Side-chain requirements for a nanobody against a trigger factor C-terminal domain-containing protein

An arginine in a loop of the target, met by tryptophan, serine and tyrosine side chains from the binder, is the most distinctive residue of this site. The target is a bacterial trigger factor C-terminal domain-containing protein, possibly one domain of it, and the binder is a nanobody. All structures and outcomes here are computational predictions from a structural model, plausible but not measured.

Target sequence: MFQLDDKFLQDVGLDQLPADQKQAFLEQVYSSLEERVGIRLSEGLSDAQLEEFEGIIDRKMEKVDAWLAVYSPEYTAEPIFQRIQQATNLQINDPGLKSEFAATKWLEVNRPNYRDVVAQVMNELKSEIMQNRDAILGTIAQPPQQPPASQQPPMAA

Starting nanobody: QVQLQESGGGLVQPGGSLRLSCAASGFTFSNYQMSWVRQAPGEGREWVSSINSKGTTTYYADSVKGRFTIARDNVKNTLYLLMDSLKSDDTAVYYCARRNIFGDPGDISWGQGTQVTVSS

Structure prediction before any mutation:
């Protein structure tokens, strides 16, 4: 599991940044992580797979229910569903719970390596930050840079 | 450390309105999808509404469509829920929630909640 927080900044040697500049830097790191992960995970997906995932993420419940009927007809018994239900305490028939599970299951079915991809990108970013620490510290006195355009898979609580 | 603080709850008559706020700190708010989830006395939690990171796409449970509006201010790092035409069934503790999309399933950060009571 990965988080962009003060521990991350400590790990890369940037924990001494002023508080307002920490948030701006973590936003830039997050945008880079999202972009790189999105690019690598979308490689090799068909247009049909992308449309399918977008329907699940956008919580189009007719698409979510249809997808679950094919790929997980007994979804309430799956350990991942039960873990999400336990963590959220959402009722078993809650549309948000279905959508969250369906998105997680979709990644398990179509991109089972997604956790490895996240870990690889994070390690690359950590190395790049550590190699450029002095330059990063030299530029932090400037106003926060405008973040690049974000490609983020939506997630439900 | 992720912190979410809800406010704006209270006692209101049926048909009334409330505006809930959730102040976020300890993470880059503008990168995350945010949600409102409620819990009525003696019941499990019920998802209410979600909004994408940019605030351009909103989702609502059928029970609140047309009455509630989710919004966010990414400059002030604040999530909002505007509740109109309140009913007694809307009585609940309302929680602000953030999903860590790079984390394990069910890795969710919660606020402490704000009580909304709709009674005559």
């Amino acid at each position: 599991m990965f988080q962009l927080d003060d521990k991350f900044l400590q790990d890369v040697g940037l924990d001494q940044l002023p508080a307002d500049q920490k948030q701006a830097f973590l936003e830039q790191v997050y945008s880079s992580l999202e972009e790189r992960v999105g690019i690598r995970l979308s490689e090799g997906l068909s247009d049909a797979q992308l449309e399918e995932f977008e329907g699940i993420i956008d919580r189009k419940m007719e698409k979510v229910d249809a997808w679950l009927a094919v790929y997980s007809p007994e979804y309430t018994a799956e350990p991942i569903f039960q873990r999400i239900q336990q963590a959220t305490n959402l009722q078993i028939n809650d549309p948000g719970l279905k959508s969250e599970f369906a998105a997680t299951k979709w990644l398990e079915v179509n991109r089972p390596n997604y956790r490895d991809v996240v870990a690889q990108v994070m390690n690359e970013l950590k190395s790049e930050i550590m190699q450029n620490r002095d330059a990063i510290l030299g530029t932090i006195a400037q106003p926060p840079q405008q973040p690049p355009a974000s490609q983020q898979p939506p997630m439900a609580a | 450390q992720v912190q979410l603080q809800e406010s704006g709850g209270g006692l209101v008559q049926p048909g009334g309105s409330l505006r809930l706020s959730c102040a976020a700190s300890g993470f880059t708010f503008s990168n995350y999808q945010m949600s409102w989830v409620r819990q009525a006395p003696g019941e499990g939690r019920e998802w209410v509404s979600s909004i994408n990171s940019k605030g351009t796409t909103t989702y609502y449970a059928d029970s609140v469509k047309g009455r509630f509006t989710i919004a966010r201010d990414n400059v002030k790092n604040t999530l909002y829920l505007l509740m109109d035409s309140l009913k007694s069934d809307d009585t609940a503790v309302y929680y602000c929630a953030r999903r860590n999309i790079f984390g394990d399933p069910g890795d969710i950060s919660w606020g402490q909640g704000t009580q909304v009571t709709v009674s005559s």

Numbering runs sequentially along each chain and follows no antibody scheme. The arginine is target R59, and its partners are binder W47, S50 and Y59. Of the binder's variable loops, CDR1 lies against target E27 and Y30, while CDR3 reaches hydrophobic residues and forms salt bridges with target E100 and R115. Framework R45 pairs backbone to backbone with target N89 and Q91. Each design is made from and compared with the working design, the best so far, which is initially the starting nanobody.

(1) G103->S adds a small polar side chain to a CDR3 glycine that grazes target M1. The modelled interface deteriorates. The variant cannot be placed reliably, so its contacts are unknown; the loop may need the backbone freedom of glycine.

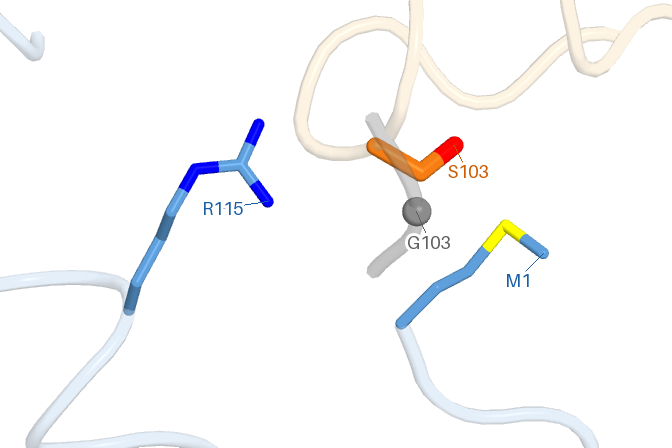
G103->S overlaid on the earlier pose near target M1 and R115, with the old residue gray, the new one orange and target residues blue. Here and below, any dashes link polar atoms that lie close in one sampled model; the text counts only contacts that most of the models share.

(2) N100->Q lengthens a CDR3 amide that lightly contacts target F2 and Q3. The result is a predicted loss, and no dependable binding arrangement emerges. Since the amide is retained, the extra length is the likely difficulty.

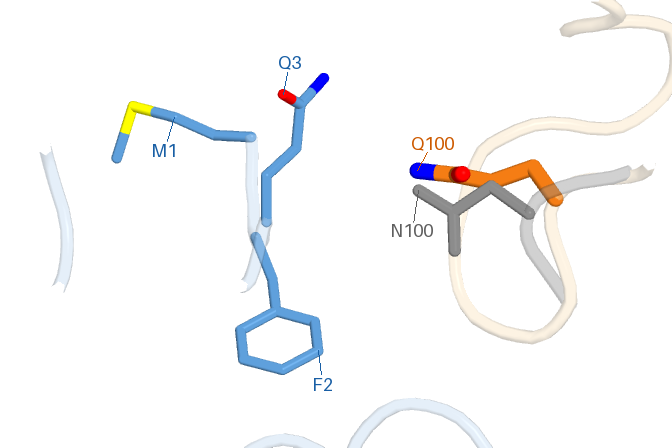
N100->Q beside target M1, F2 and Q3.

(3) Q33->R puts a positive charge in CDR1, where the glutamine just reaches target R59. The replacement is predicted to destabilize the complex. The binder's position becomes uncertain, but a bulky cation beside another arginine plausibly brings crowding and repulsion.

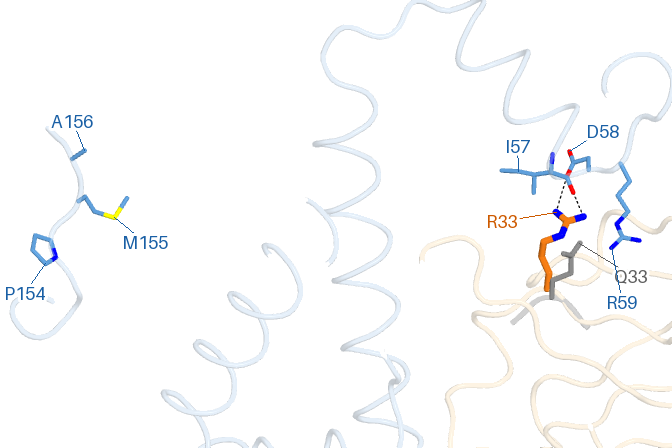
Q33->R with target I57, D58 and R59.

(4) D104->I exchanges the CDR3 aspartate that forms a salt bridge with target R115 for a hydrophobic residue. A predicted loss follows, without a trustworthy structure. Isoleucine cannot pair with a charge or offer side-chain hydrogen bonds, which may account for it.

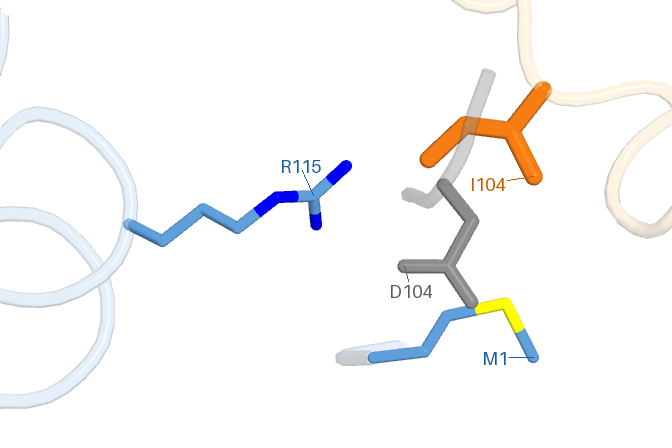
D104->I overlaid on the earlier pose, with target M1 and R115.

(5) F102->Y adds a hydroxyl to the CDR3 ring that rests against target Y30, L33, E34, V37 and V118. The modelled interface improves greatly, and this becomes the working design. The binder shifts, bringing the tyrosine against target V37, L41 and M155. Binder Y32 now lies against target E34 and hydrogen-bonds to it, and binder Q33 meets target I57, while binder Y59 loses its packing with target D58. The hydroxyl has no identified partner, so the benefit may come from the repositioning as a whole.

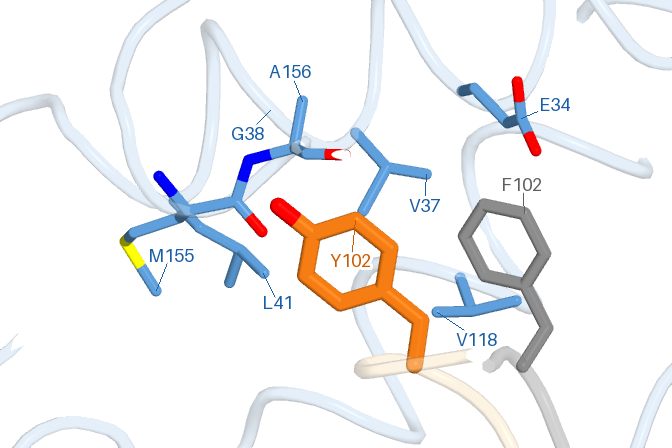
F102->Y among target E34, V37, G38, L41, V118 and M155.

(6) N31->S shortens a CDR1 asparagine that, in the new working design, touches and hydrogen-bonds to target Q152. The prediction is essentially unchanged, and asparagine stays. Serine finds no steady partner, and binder Q33 loses its packing with target I57. The bond to Q152 therefore seems dispensable.

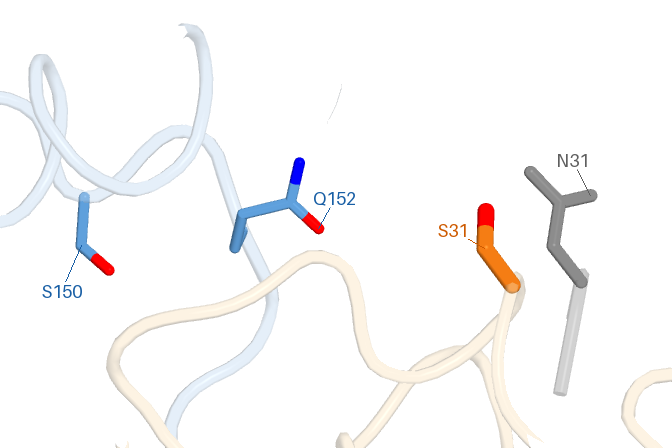
N31->S near target S150 and Q152.

(7) R99->N removes a CDR3 arginine that lies against target I57 and E100 and forms a salt bridge with the latter, despite the like charge of target R59 nearby. The predicted loss is large, and the binder has no reliable placement. A short, neutral amide probably lacks the reach and charge this position needs.

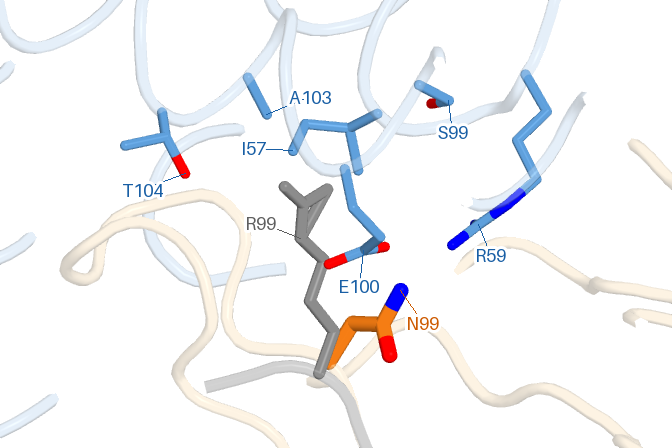
R99->N overlaid on the earlier pose, with target I57, R59 and E100.

(8) I108->L moves the branch point of a CDR3 side chain that only brushes target T88 and E100. The modelled interface deteriorates sharply, leaving no credible arrangement. Such slight contacts do not explain the result; isoleucine may instead support the shape of the loop.

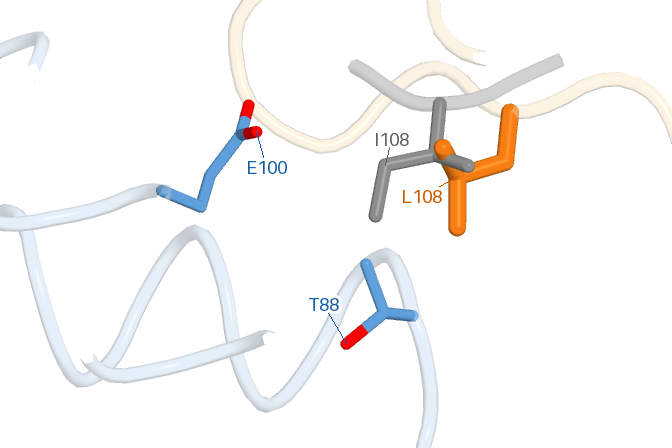
I108->L beside target T88 and E100.

(9) N31->V replaces the CDR1 asparagine bonded to target Q152 with a branched hydrophobic residue. This is predicted to destabilize the complex. The binder shifts so that valine meets target E27 and Y30, binder T28 meets target L26, and binder S30 hydrogen-bonds to target E27. Meanwhile, binder Y32 leaves target E34, and binder Q33 loses its bond to the backbone of target I57. The contacts surrendered appear to be worth more than those acquired.

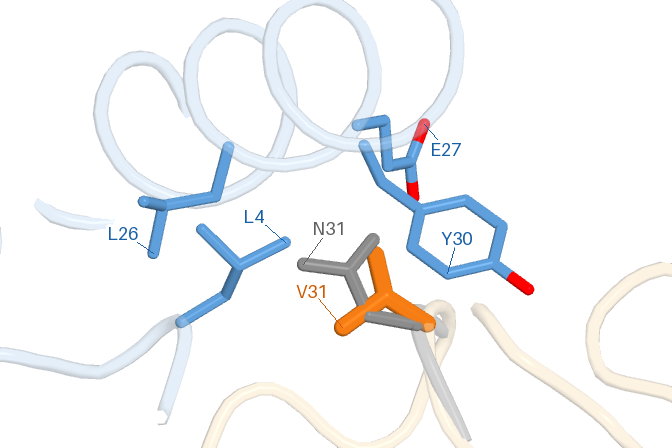
N31->V with the old binder overlaid on the new pose, near target L26, E27 and Y30.

(10) R99->T places a small hydroxyl-bearing residue where the CDR3 arginine contacts target I57 and pairs with target E100. A large predicted loss results. The new contacts cannot be established, but threonine, like asparagine, is presumably unable to substitute for the salt bridge.

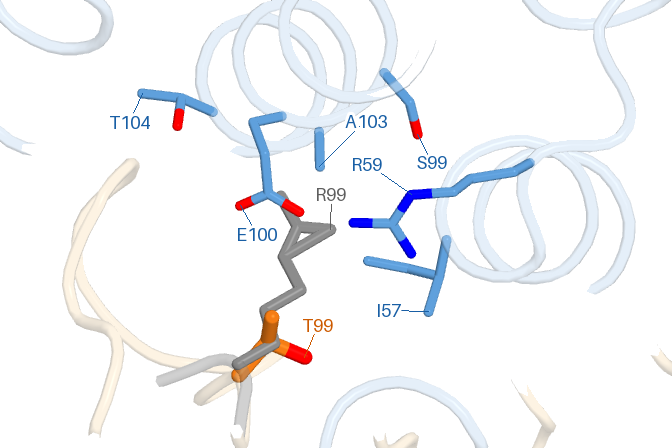
R99->T overlaid on the earlier pose, with target I57, R59 and E100.

(11) N31->Y introduces an aromatic ring in place of the CDR1 amide that bonds to target Q152. The modelled interface holds about level, and the replacement is not kept. Tyrosine only skims target S31 and E35; binder Q33 loses its packing with target I57, and binder R98 its hydrogen bond to target Y30. This position seems to have room for a large residue without profiting from it.

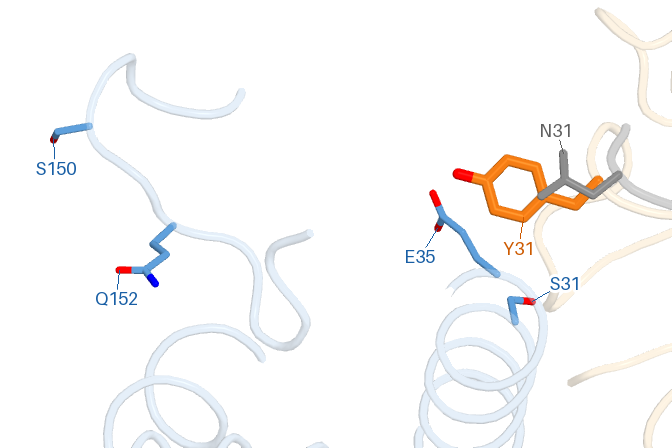
N31->Y with target S31, E35, S150 and Q152.

(12) Q33->N shortens the CDR1 glutamine, which now rests on target I57, hydrogen-bonds to its backbone and to target R59, and pairs backbone to backbone with target A157. Neither gain nor loss is predicted, so glutamine remains. Asparagine keeps the bond to I57, and both it and binder N52 gain hydrogen bonds to target D58. These probably compensate for the lost contacts.

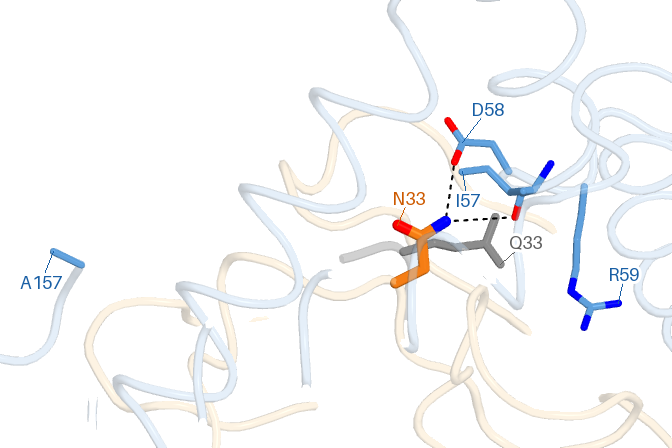
Q33->N beside target I57, D58, R59 and A157.

(13) Q33->F substitutes a nonpolar ring for the same glutamine, the partner of target I57, R59 and A157. The replacement is predicted to destabilize the complex severely, and no dependable structure is obtained. Phenylalanine cannot reproduce the amide's hydrogen bonds and may be too bulky.

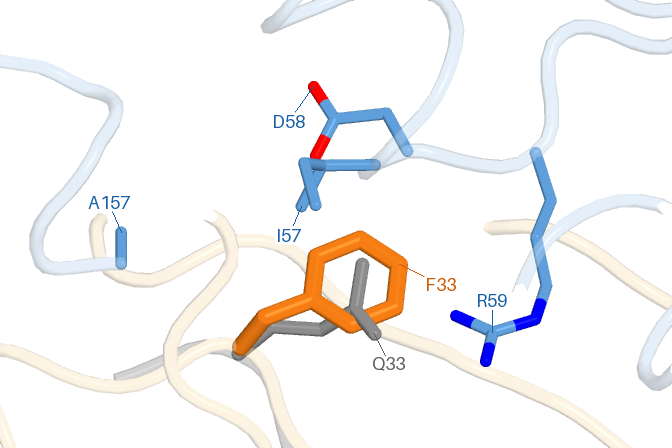
Q33->F overlaid on the earlier pose, with target I57, D58, R59 and A157.

(14) R99->K changes the kind of cation at the CDR3 position that touches target I57 and pairs with target E100. The modelled interface deteriorates greatly, with the binder's placement unresolved. Charge alone appears insufficient: arginine's longer reach and flat guanidinium group, which donates hydrogen bonds in several directions, probably matter too.

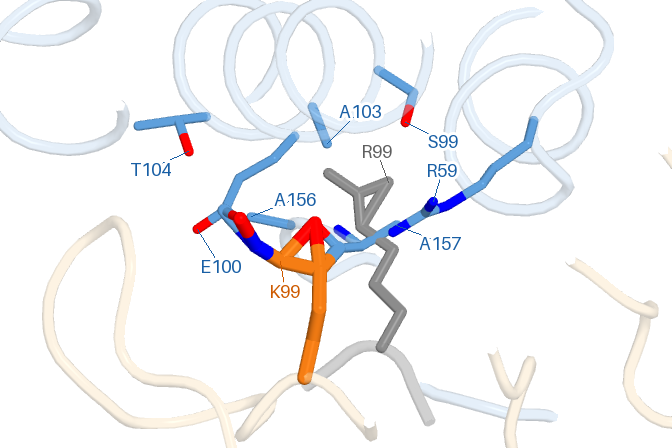
R99->K near target R59, E100, A103 and T104.

(15) Q33->R is now made with binder Y102 present, where the glutamine bonds to target I57, R59 and A157. The predicted loss is large, and again the binder cannot be placed with confidence. Crowding and repulsion may apply as in design 3, with the added cost that glutamine now has more contacts to lose.

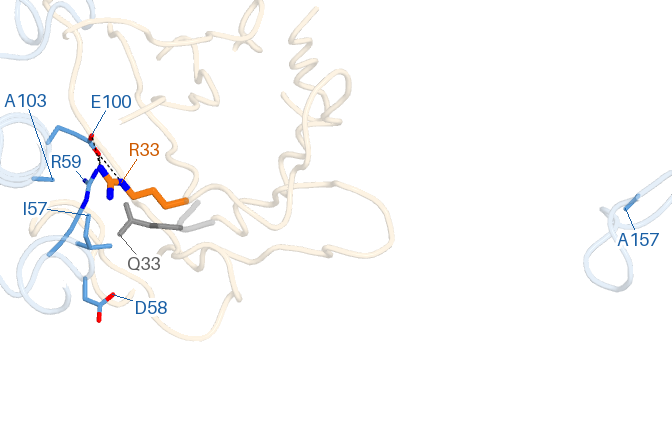
Q33->R with target I57, D58, R59 and E100.

(16) Y32->K puts a flexible cation in place of the CDR1 tyrosine that lies against target E34 and hydrogen-bonds to it. The modelled interface improves, and the replacement joins the working design. Lysine forms a salt bridge with E34. Binder Y102 gains contact with target E34 and G38, and binder D104 with target M1, although binder Q33 loses its packing with target I57 and binder R98 its bond to target Y30. Charge pairing, perhaps helped by closer seating of CDR3, is the likely benefit.

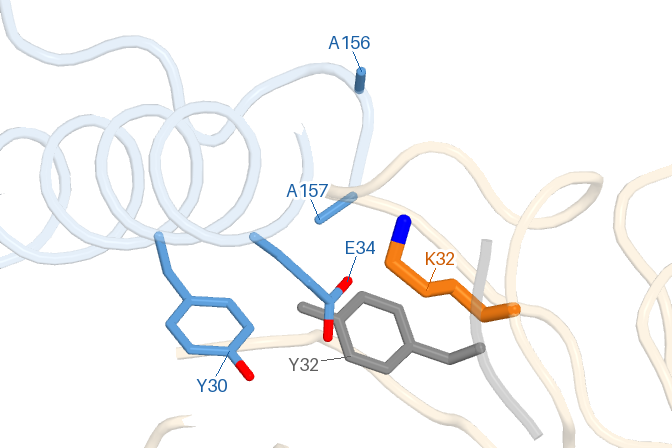
Y32->K beside target Y30 and E34.

The best design overall is design 16, carrying Y32->K/F102->Y. It shows a large predicted gain over the start, and its interface is modelled with moderate confidence.

Final nanobody: QVQLQESGGGLVQPGGSLRLSCAASGFTFSNKQMSWVRQAPGEGREWVSSINSKGTTTYYADSVKGRFTIARDNVKNTLYLLMDSLKSDDTAVYYCARRNIYGDPGDISWGQGTQVTVSS

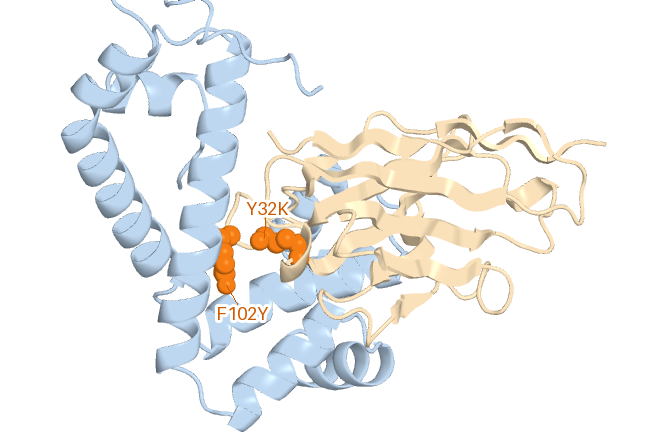
The final complex, with the target pale blue, the binder pale orange and the side chains from Y32->K/F102->Y as orange spheres.

The predictions favor a binder that engages the target helix from E34 to L41 with tyrosine at position 102 and with lysine at 32, opposite the glutamate. They favor arginine specifically at binder position 99, facing target E100, and an amide, glutamine or asparagine, at 33 to bond with the backbone of target I57. Binder W47, S50 and Y59 surround target R59, and binder R45 holds the target loop from N89 to Q91, although no design tests these residues.

Within the binder, the predictions argue against bulky aromatic or cationic residues at 33 and against valine at 31, a position that otherwise accepts serine or tyrosine. They also favor keeping G103, N100, D104 and I108, each on the evidence of a single replacement: in this CDR3, even a conservative change to a residue with little target contact can bring a predicted loss.